Interviewer: The target is a cupin from Roseovarius sp. BRH_c41: MRPDREPDFKIGPPDDPYMLRWWLIPRNEAFNVYYHRILHDDDDRALHDHPWPSFSVMMTGAIREITPEGPRILLKGDCVYRGPDMVHRLELVRGEPAETLFITGPRIREWGFHCPKGWVHWQEFVGENIGEVGRGCGEMA

The starting nanobody, numbered sequentially like the target, is: QVQLQESGGGLVQPGGSLRLSCAASGTISDEYPMGWYRQAPGKERELVASIEPFDTTKYAESVEGRFTISRDNVKNTLYLQMNSLKPEDTAMYYCRDYATLSWGQGTQVTVSS

A model of the two together, with the target as the first chain:
Amino acid sequence: MRPDREPDFKIGPPDDPYMLRWWLIPRNEAFNVYYHRILHDDDDRALHDHPWPSFSVMMTGAIREITPEGPRILLKGDCVYRGPDMVHRLELVRGEPAETLFITGPRIREWGFHCPKGWVHWQEFVGENIGEVGRGCGEMA
Amino acid sequence: QVQLQESGGGLVQPGGSLRLSCAASGTISDEYPMGWYRQAPGKERELVASIEPFDTTKYAESVEGRFTISRDNVKNTLYLQMNSLKPEDTAMYYCRDYATLSWGQGTQVTVSS
């Protein structure tokens, strides 16, 4: 159930966030428990990995998860363990916001995007200036 | 609304010091990096310093040993301590928050010889 307070952290543009995050426990280096409200699709230019292992529980809405093995739909009550090197991207079904309970282990690596030419650190993938789409996988295009 | 607001710039003599502050209107955390960039007239914006998760820091070669980046998650403020300033440090200094991809409006640092 979504916390009855303002989110603790917002990811994405301040006026149009990609994700709202509540810290259900104080943040720490061992593990974290978040409640998420996801408002937009992941960037569709590449699949990404993660800095931590995670366990996700669908709370409301639906998510289309795209992996190298193909897409799947996650519905309320579905649970997913993901290792840090698992790659995916998420899409909202019909553009409707989705909410998850999201549990992570410790940060054990840098994360990034899996491009045709190889792995790209997430900071290199995103844009440096306000309003830029970002370099993405590079080469341009 | 301004998400990030820099302050602390000004006119200083070579060898002097300044401390820049970047106040965030929202919560900052160690989940995402923050950084200081600078842009001199007619040049591209360049990274000066960044602070990464677990307080790991990175510096441009030209400022290493002279500048120190830090952040205070209680005050939601990023800092840049600039020591031993040189004329080539003259630039507009910008704060960036990678979680929101936001930039501040900038604060001018002028080092006059």

Designer: All structures and binding outcomes here are computed rather than measured.

Interviewer: The first step is E to K at position 31, in CDR1. What happens?

Designer: Predicted affinity falls. The binder's E31 forms salt bridges with the target's R21 and R27, hydrogen bonds to its W23 and Y34, and rests against F9. Lysine would bring a positive charge to those arginines, which probably explains why the variant has no reliable placement. The starting design remains the reference.

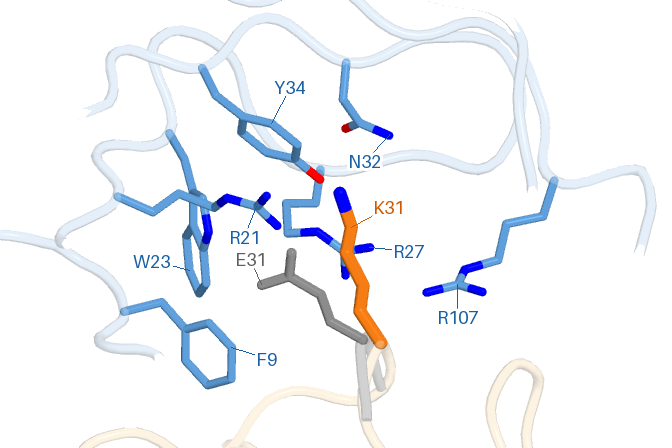
E to K at position 31 is overlaid on the reference pose near R21, W23 and R27, with the old side chain gray, the new one orange and target residues blue. Each close-up shows one of several predicted models, with close polar atoms joined by dashes; a bond that most other predictions lack is treated as absent in the text.

Interviewer: What about A to S at position 99, in CDR3?

Designer: That is predicted to weaken binding. The binder's A99 lies against the target's F9, and its backbone hydrogen bonds to that of G12. With serine, the binding geometry is uncertain. A hydroxyl may be poorly suited to this close, nonpolar contact.

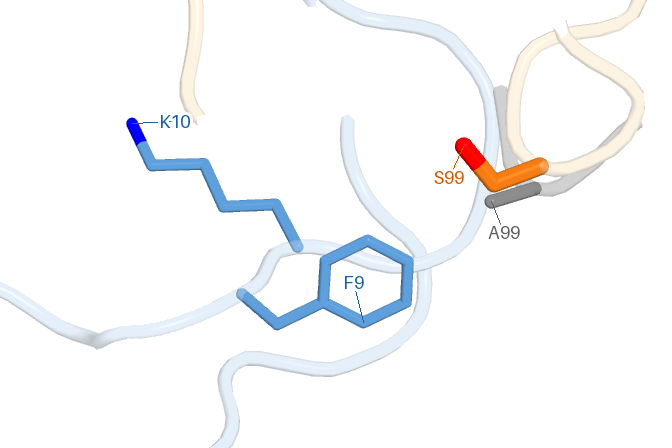
A to S at position 99 is shown with the target's F9 and K10.

Interviewer: And D to W at position 30, in CDR1?

Designer: The variant is expected to be a weaker binder. D30 gives the target's R27 a second acidic partner alongside the binder's E31. Tryptophan cannot form that salt bridge, a plausible reason why no dependable pose emerges.

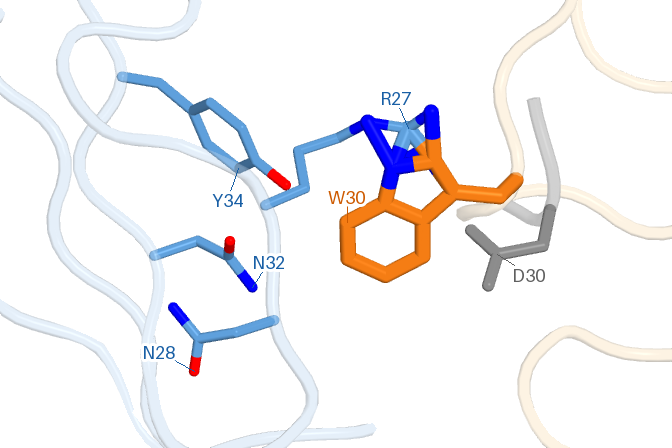
D to W at position 30 is shown with the target's R27, N28, N32 and Y34.

Interviewer: How does F to I at position 54, in CDR2, fare?

Designer: It brings a predicted loss. The binder's F54 leans on E29 in a target loop, while the isoleucine variant cannot be placed with confidence. Both residues are hydrophobic, so a broad, flat ring may cover this loop better than a short, branched chain.

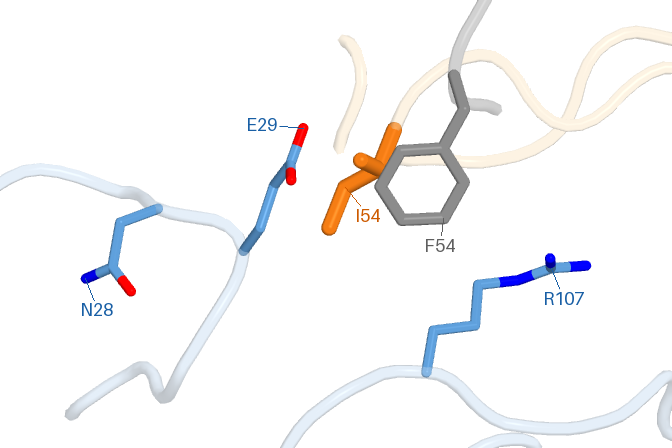
F to I at position 54 is shown with the target's N28, E29 and R107.

Interviewer: What does L to Y at position 101, in CDR3, do?

Designer: Predicted affinity rises sharply, and this becomes the reference. Leucine touches the target's helical V126, whereas tyrosine lies against the loop residues G12 and P13. Glycine and proline offer surfaces that suit an aromatic ring.

The pose also shifts. The binder's S50 gains a hydrogen bond to Q123, its E52 forms a salt bridge with R107, and its V2 takes over from Q3 against P14. Its S29 loses contact with W23, and its R96 no longer rests on E128. The benefit may therefore come partly from the wider rearrangement.

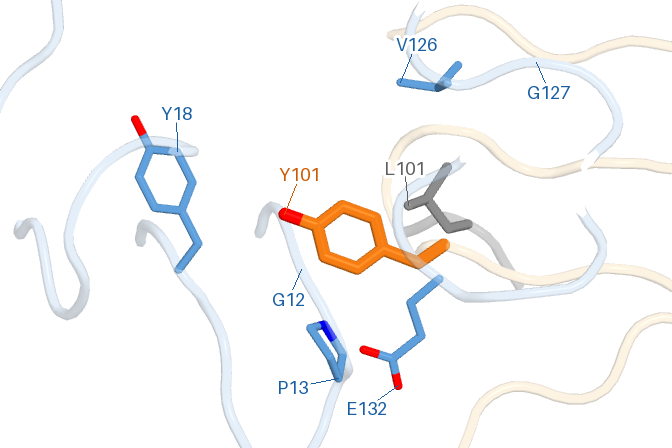
L to Y at position 101 is shown with the target's G12, P13 and V126.

Interviewer: With Y101 in place, what about E to M at position 31?

Designer: Predicted binding is much weaker. In this reference, the binder's E31 still pairs with the target's R21 and R27 and hydrogen bonds to W23. Methionine is flexible but uncharged, and gives no reliable pose. Avoiding the repulsion of lysine is apparently not enough; the site seems to need the carboxylate.

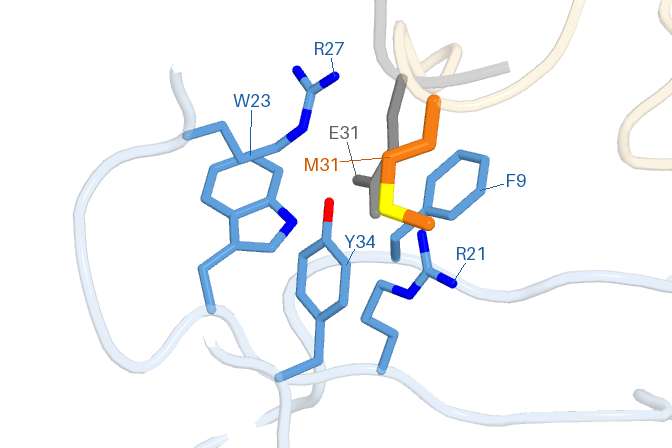
E to M at position 31 is overlaid on the reference pose beside the target's F9, R21, W23 and R27.

Interviewer: And K to Y at position 58, in CDR2?

Designer: There is a large predicted loss. The binder's K58 only grazes the target's H121, yet tyrosine leaves the placement of the nanobody in doubt. That faint contact does not explain so large an effect.

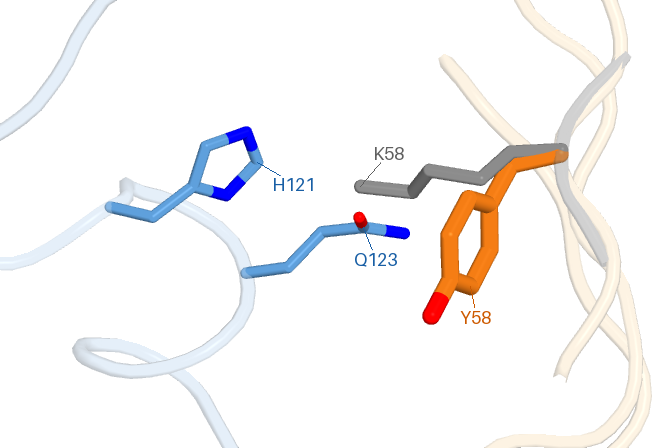
K to Y at position 58 is overlaid on the reference pose near the target's H121 and Q123.

Interviewer: Where does A to L at position 99 lead?

Designer: Predicted affinity falls steeply, and no convincing pose is found. The binder's A99 fits against the target's F9 while its backbone bonds to G12. Leucine is nonpolar too, but its bulk may push the backbones apart. Taken with serine, this suggests a spot for something both small and nonpolar.

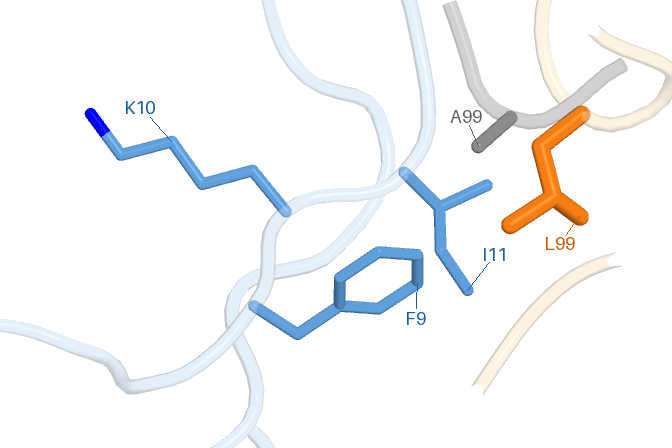
A to L at position 99 is overlaid on the reference pose beside the target's F9, K10 and I11.

Interviewer: What comes of F to W at position 54?

Designer: It is predicted to strengthen binding, so the design with W54 and Y101 becomes the reference. Phenylalanine by now touches the target's R27, N28 and E29, and tryptophan keeps the same partners. Its larger ring system probably covers that loop more fully, which would also fit the predicted loss with isoleucine.

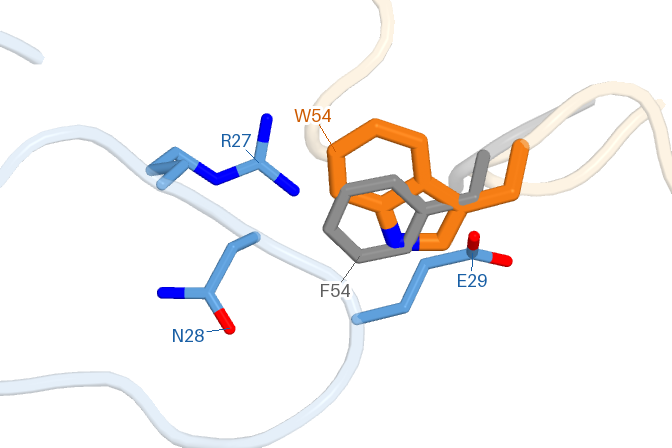
F to W at position 54 is shown with the target's R27, N28 and E29.

Interviewer: And E to F at position 31?

Designer: This is expected to be a far weaker binder, with no trustworthy pose. A ring might seem suited to the target's F9 and W23, but it cannot reproduce glutamate's salt bridges to R21 and R27 or its hydrogen bond to W23. As with lysine and methionine, losing the acid is the likely cause.

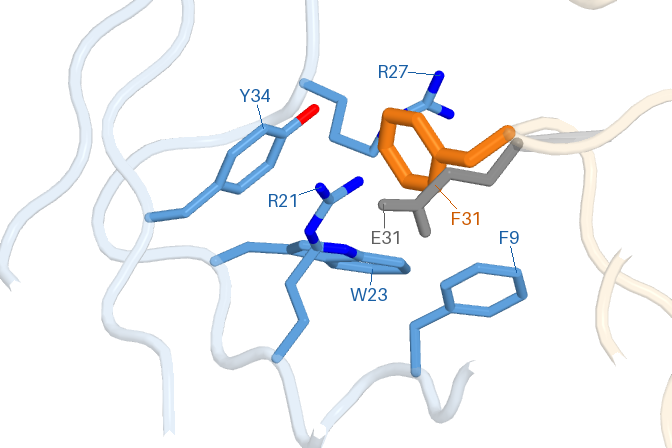
E to F at position 31 is overlaid on the reference pose beside the target's F9, R21, W23 and R27.

Interviewer: What is the effect of E to D at position 52, in CDR2?

Designer: Predicted binding is much weaker. The binder's E52 forms a salt bridge with the target's R107 while sitting near the like-charged E110. Aspartate keeps the charge but is one carbon shorter, and may not reach the arginine as well. Its pose is too uncertain to confirm that.

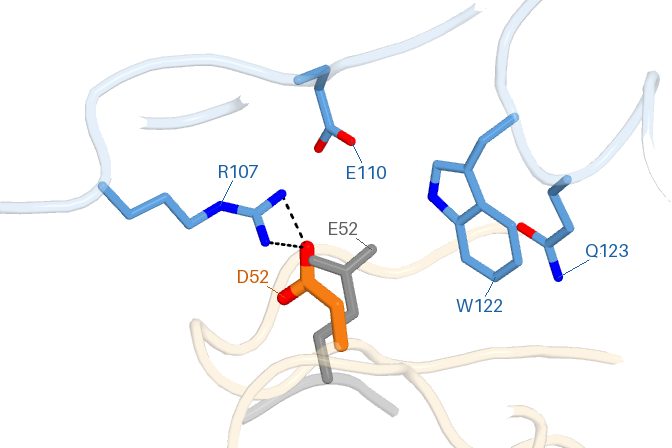
E to D at position 52 is shown with the target's R107 and E110.

Interviewer: How about Y to I at position 98, in CDR3?

Designer: Predicted affinity drops a long way. The binder's Y98 sits on a target helix, touching W122 and V126 and hydrogen bonding to Q123. Isoleucine has neither the ring nor the hydroxyl, and yields no dependable placement. Either feature, or both, could matter.

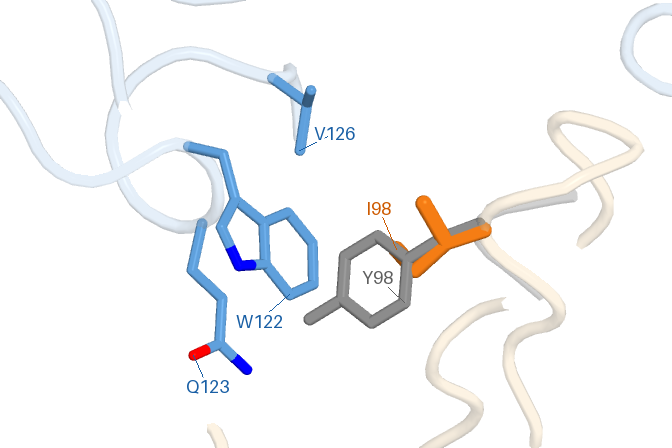
Y to I at position 98 is shown with the target's W122, Q123 and V126.

Interviewer: What happens with Y to F at position 101?

Designer: The result is a large predicted loss. Tyrosine rests on the target's G12 and P13, but phenylalanine holds no consistent contact with the target. Only the hydroxyl differs, so it may help position the ring, although no hydrogen bond from it is evident.

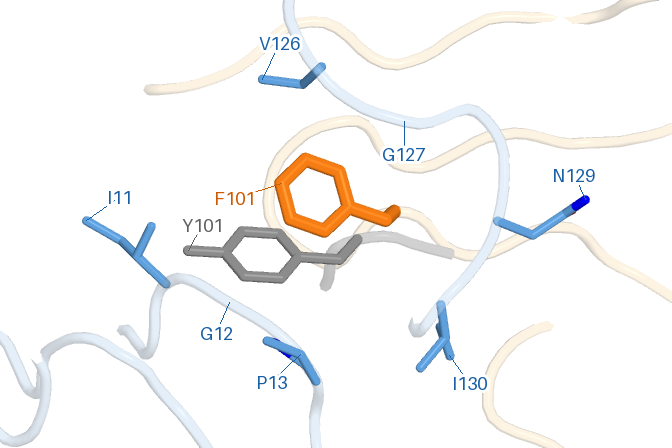
Y to F at position 101 is shown with the target's I11, G12, P13 and V126.

Interviewer: And Y to G at that same position?

Designer: Predicted binding is weaker. Glycine gives up tyrosine's contact with the target's G12 and P13 and makes no lasting one of its own. In the binder's framework, Y94 now meets I130, and W103 meets E128 and I130. These contacts may partly compensate, which could be why the predicted loss is smaller than with phenylalanine.

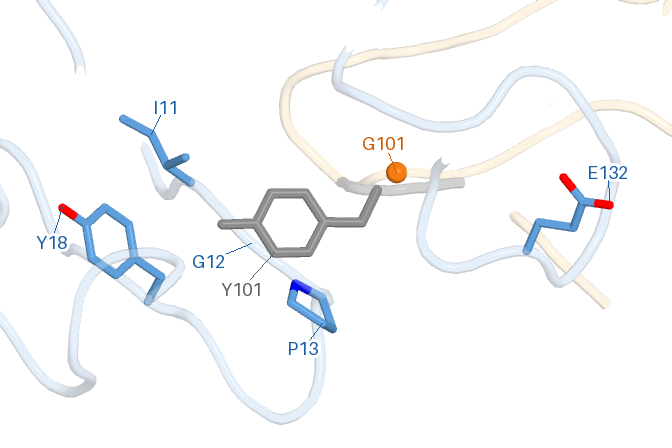
Y to G at position 101 is shown with the target's I11, G12 and P13.

Interviewer: What does Y to R at position 32, in CDR1, do?

Designer: Predicted affinity is essentially unchanged, so the reference keeps tyrosine. Y32 touches the target's F9 and I11, while arginine retains only F9, perhaps through its long hydrocarbon stem. The binder's S29 loses F9, and its W103 gains E128. These changes may roughly cancel.

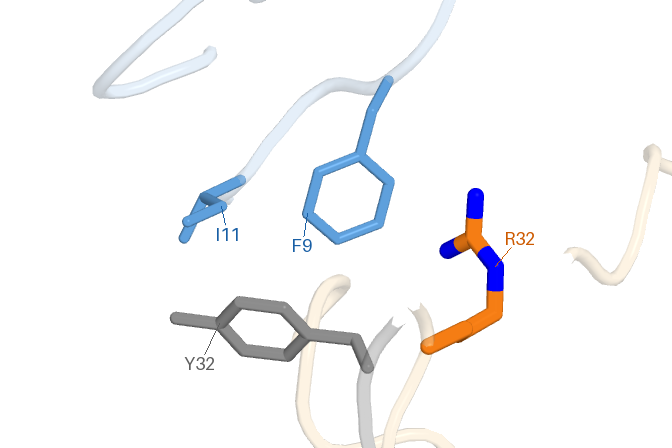
Y to R at position 32 is shown with the target's F9 and I11.

Interviewer: And Y to F at position 32?

Designer: That is predicted to weaken binding greatly, even though phenylalanine keeps both F9 and I11 on the target. Elsewhere, hydrogen bonds disappear from the binder's S50 and Y98 to Q123, and from its R96 to the V126 backbone. Its Q3 gains contact with P14, its P53 touches R107, and its E31 bonds to Y34. Since arginine is tolerated, a polar tip may matter at position 32, but the local contacts do not show why.

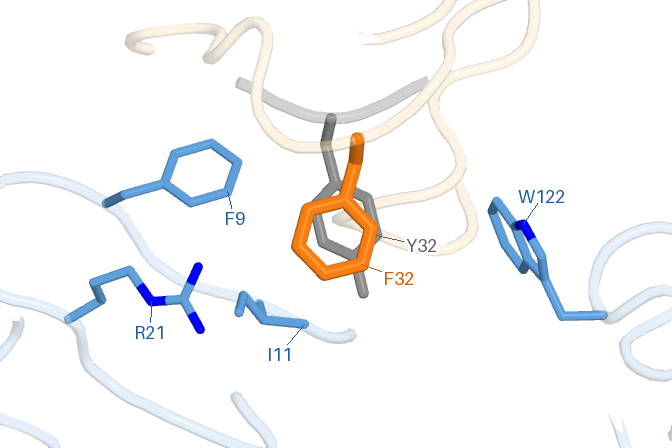
Y to F at position 32 is shown with the target's F9, I11, R21 and W122.

Interviewer: What about S to L at position 50, in CDR2?

Designer: Predicted binding stays about level, and serine is kept. Leucine trades the hydrogen bond to the target's Q123 for a nonpolar contact with W122. The binder's W103 gains I130, while its Y98 and R96 lose their bonds to Q123 and V126. New packing may offset those losses. The same bonds vanish with F32, so their absence alone is unlikely to explain that result.

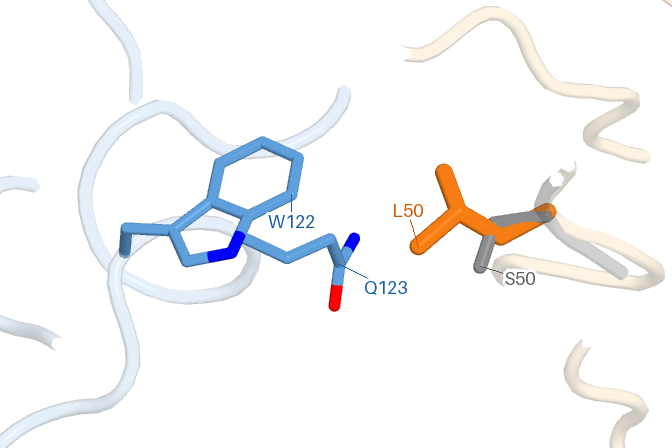
S to L at position 50 is shown with the target's W122 and Q123.

Interviewer: Which design comes out best overall?

Designer: The one carrying L to Y at position 101 and F to W at position 54. It is expected to be a much stronger binder than the start, with moderate confidence in its modelled interface. Its sequence is: QVQLQESGGGLVQPGGSLRLSCAASGTISDEYPMGWYRQAPGKERELVASIEPWDTTKYAESVEGRFTISRDNVKNTLYLQMNSLKPEDTAMYYCRDYATYSWGQGTQVTVSS

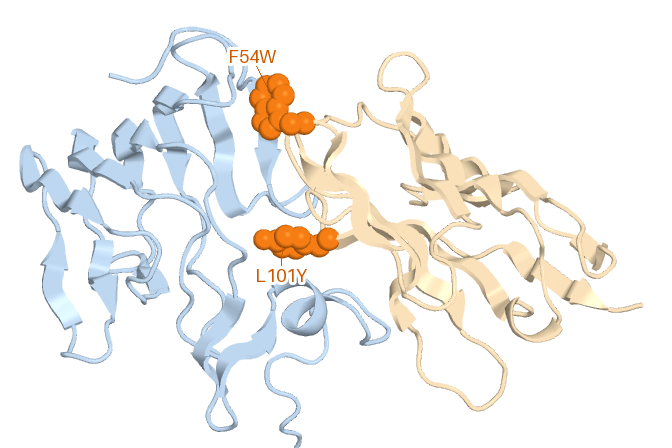
The whole complex is shown with the target pale blue, the binder pale orange and the side chains changed from the start as orange spheres.

Interviewer: So what does this target want from a binder?

Designer: The predictions favor acids facing its arginines: the binder's D30 at R27, E31 at R21 and R27, and the full reach of E52 at R107. They favor tryptophan at position 54 over the target's R27 to E29 loop, tyrosine at 98 against its W122, Q123 and V126, and tyrosine at 101 on its G12 and P13. Position 99 appears to need a small, nonpolar alanine beside the target's F9.

Binder position 32 accepts tyrosine or arginine, and 50 accepts serine or leucine. Lysine is worth keeping at 58, where the best design's model pairs it with the target's E110, though R107 is also close. The predictions argue against removing or shortening the acids, adding bulk or polarity at 99, exchanging the rings at 54 or 98 for isoleucine, and dropping the tyrosine hydroxyl at 32 or 101 by switching to phenylalanine.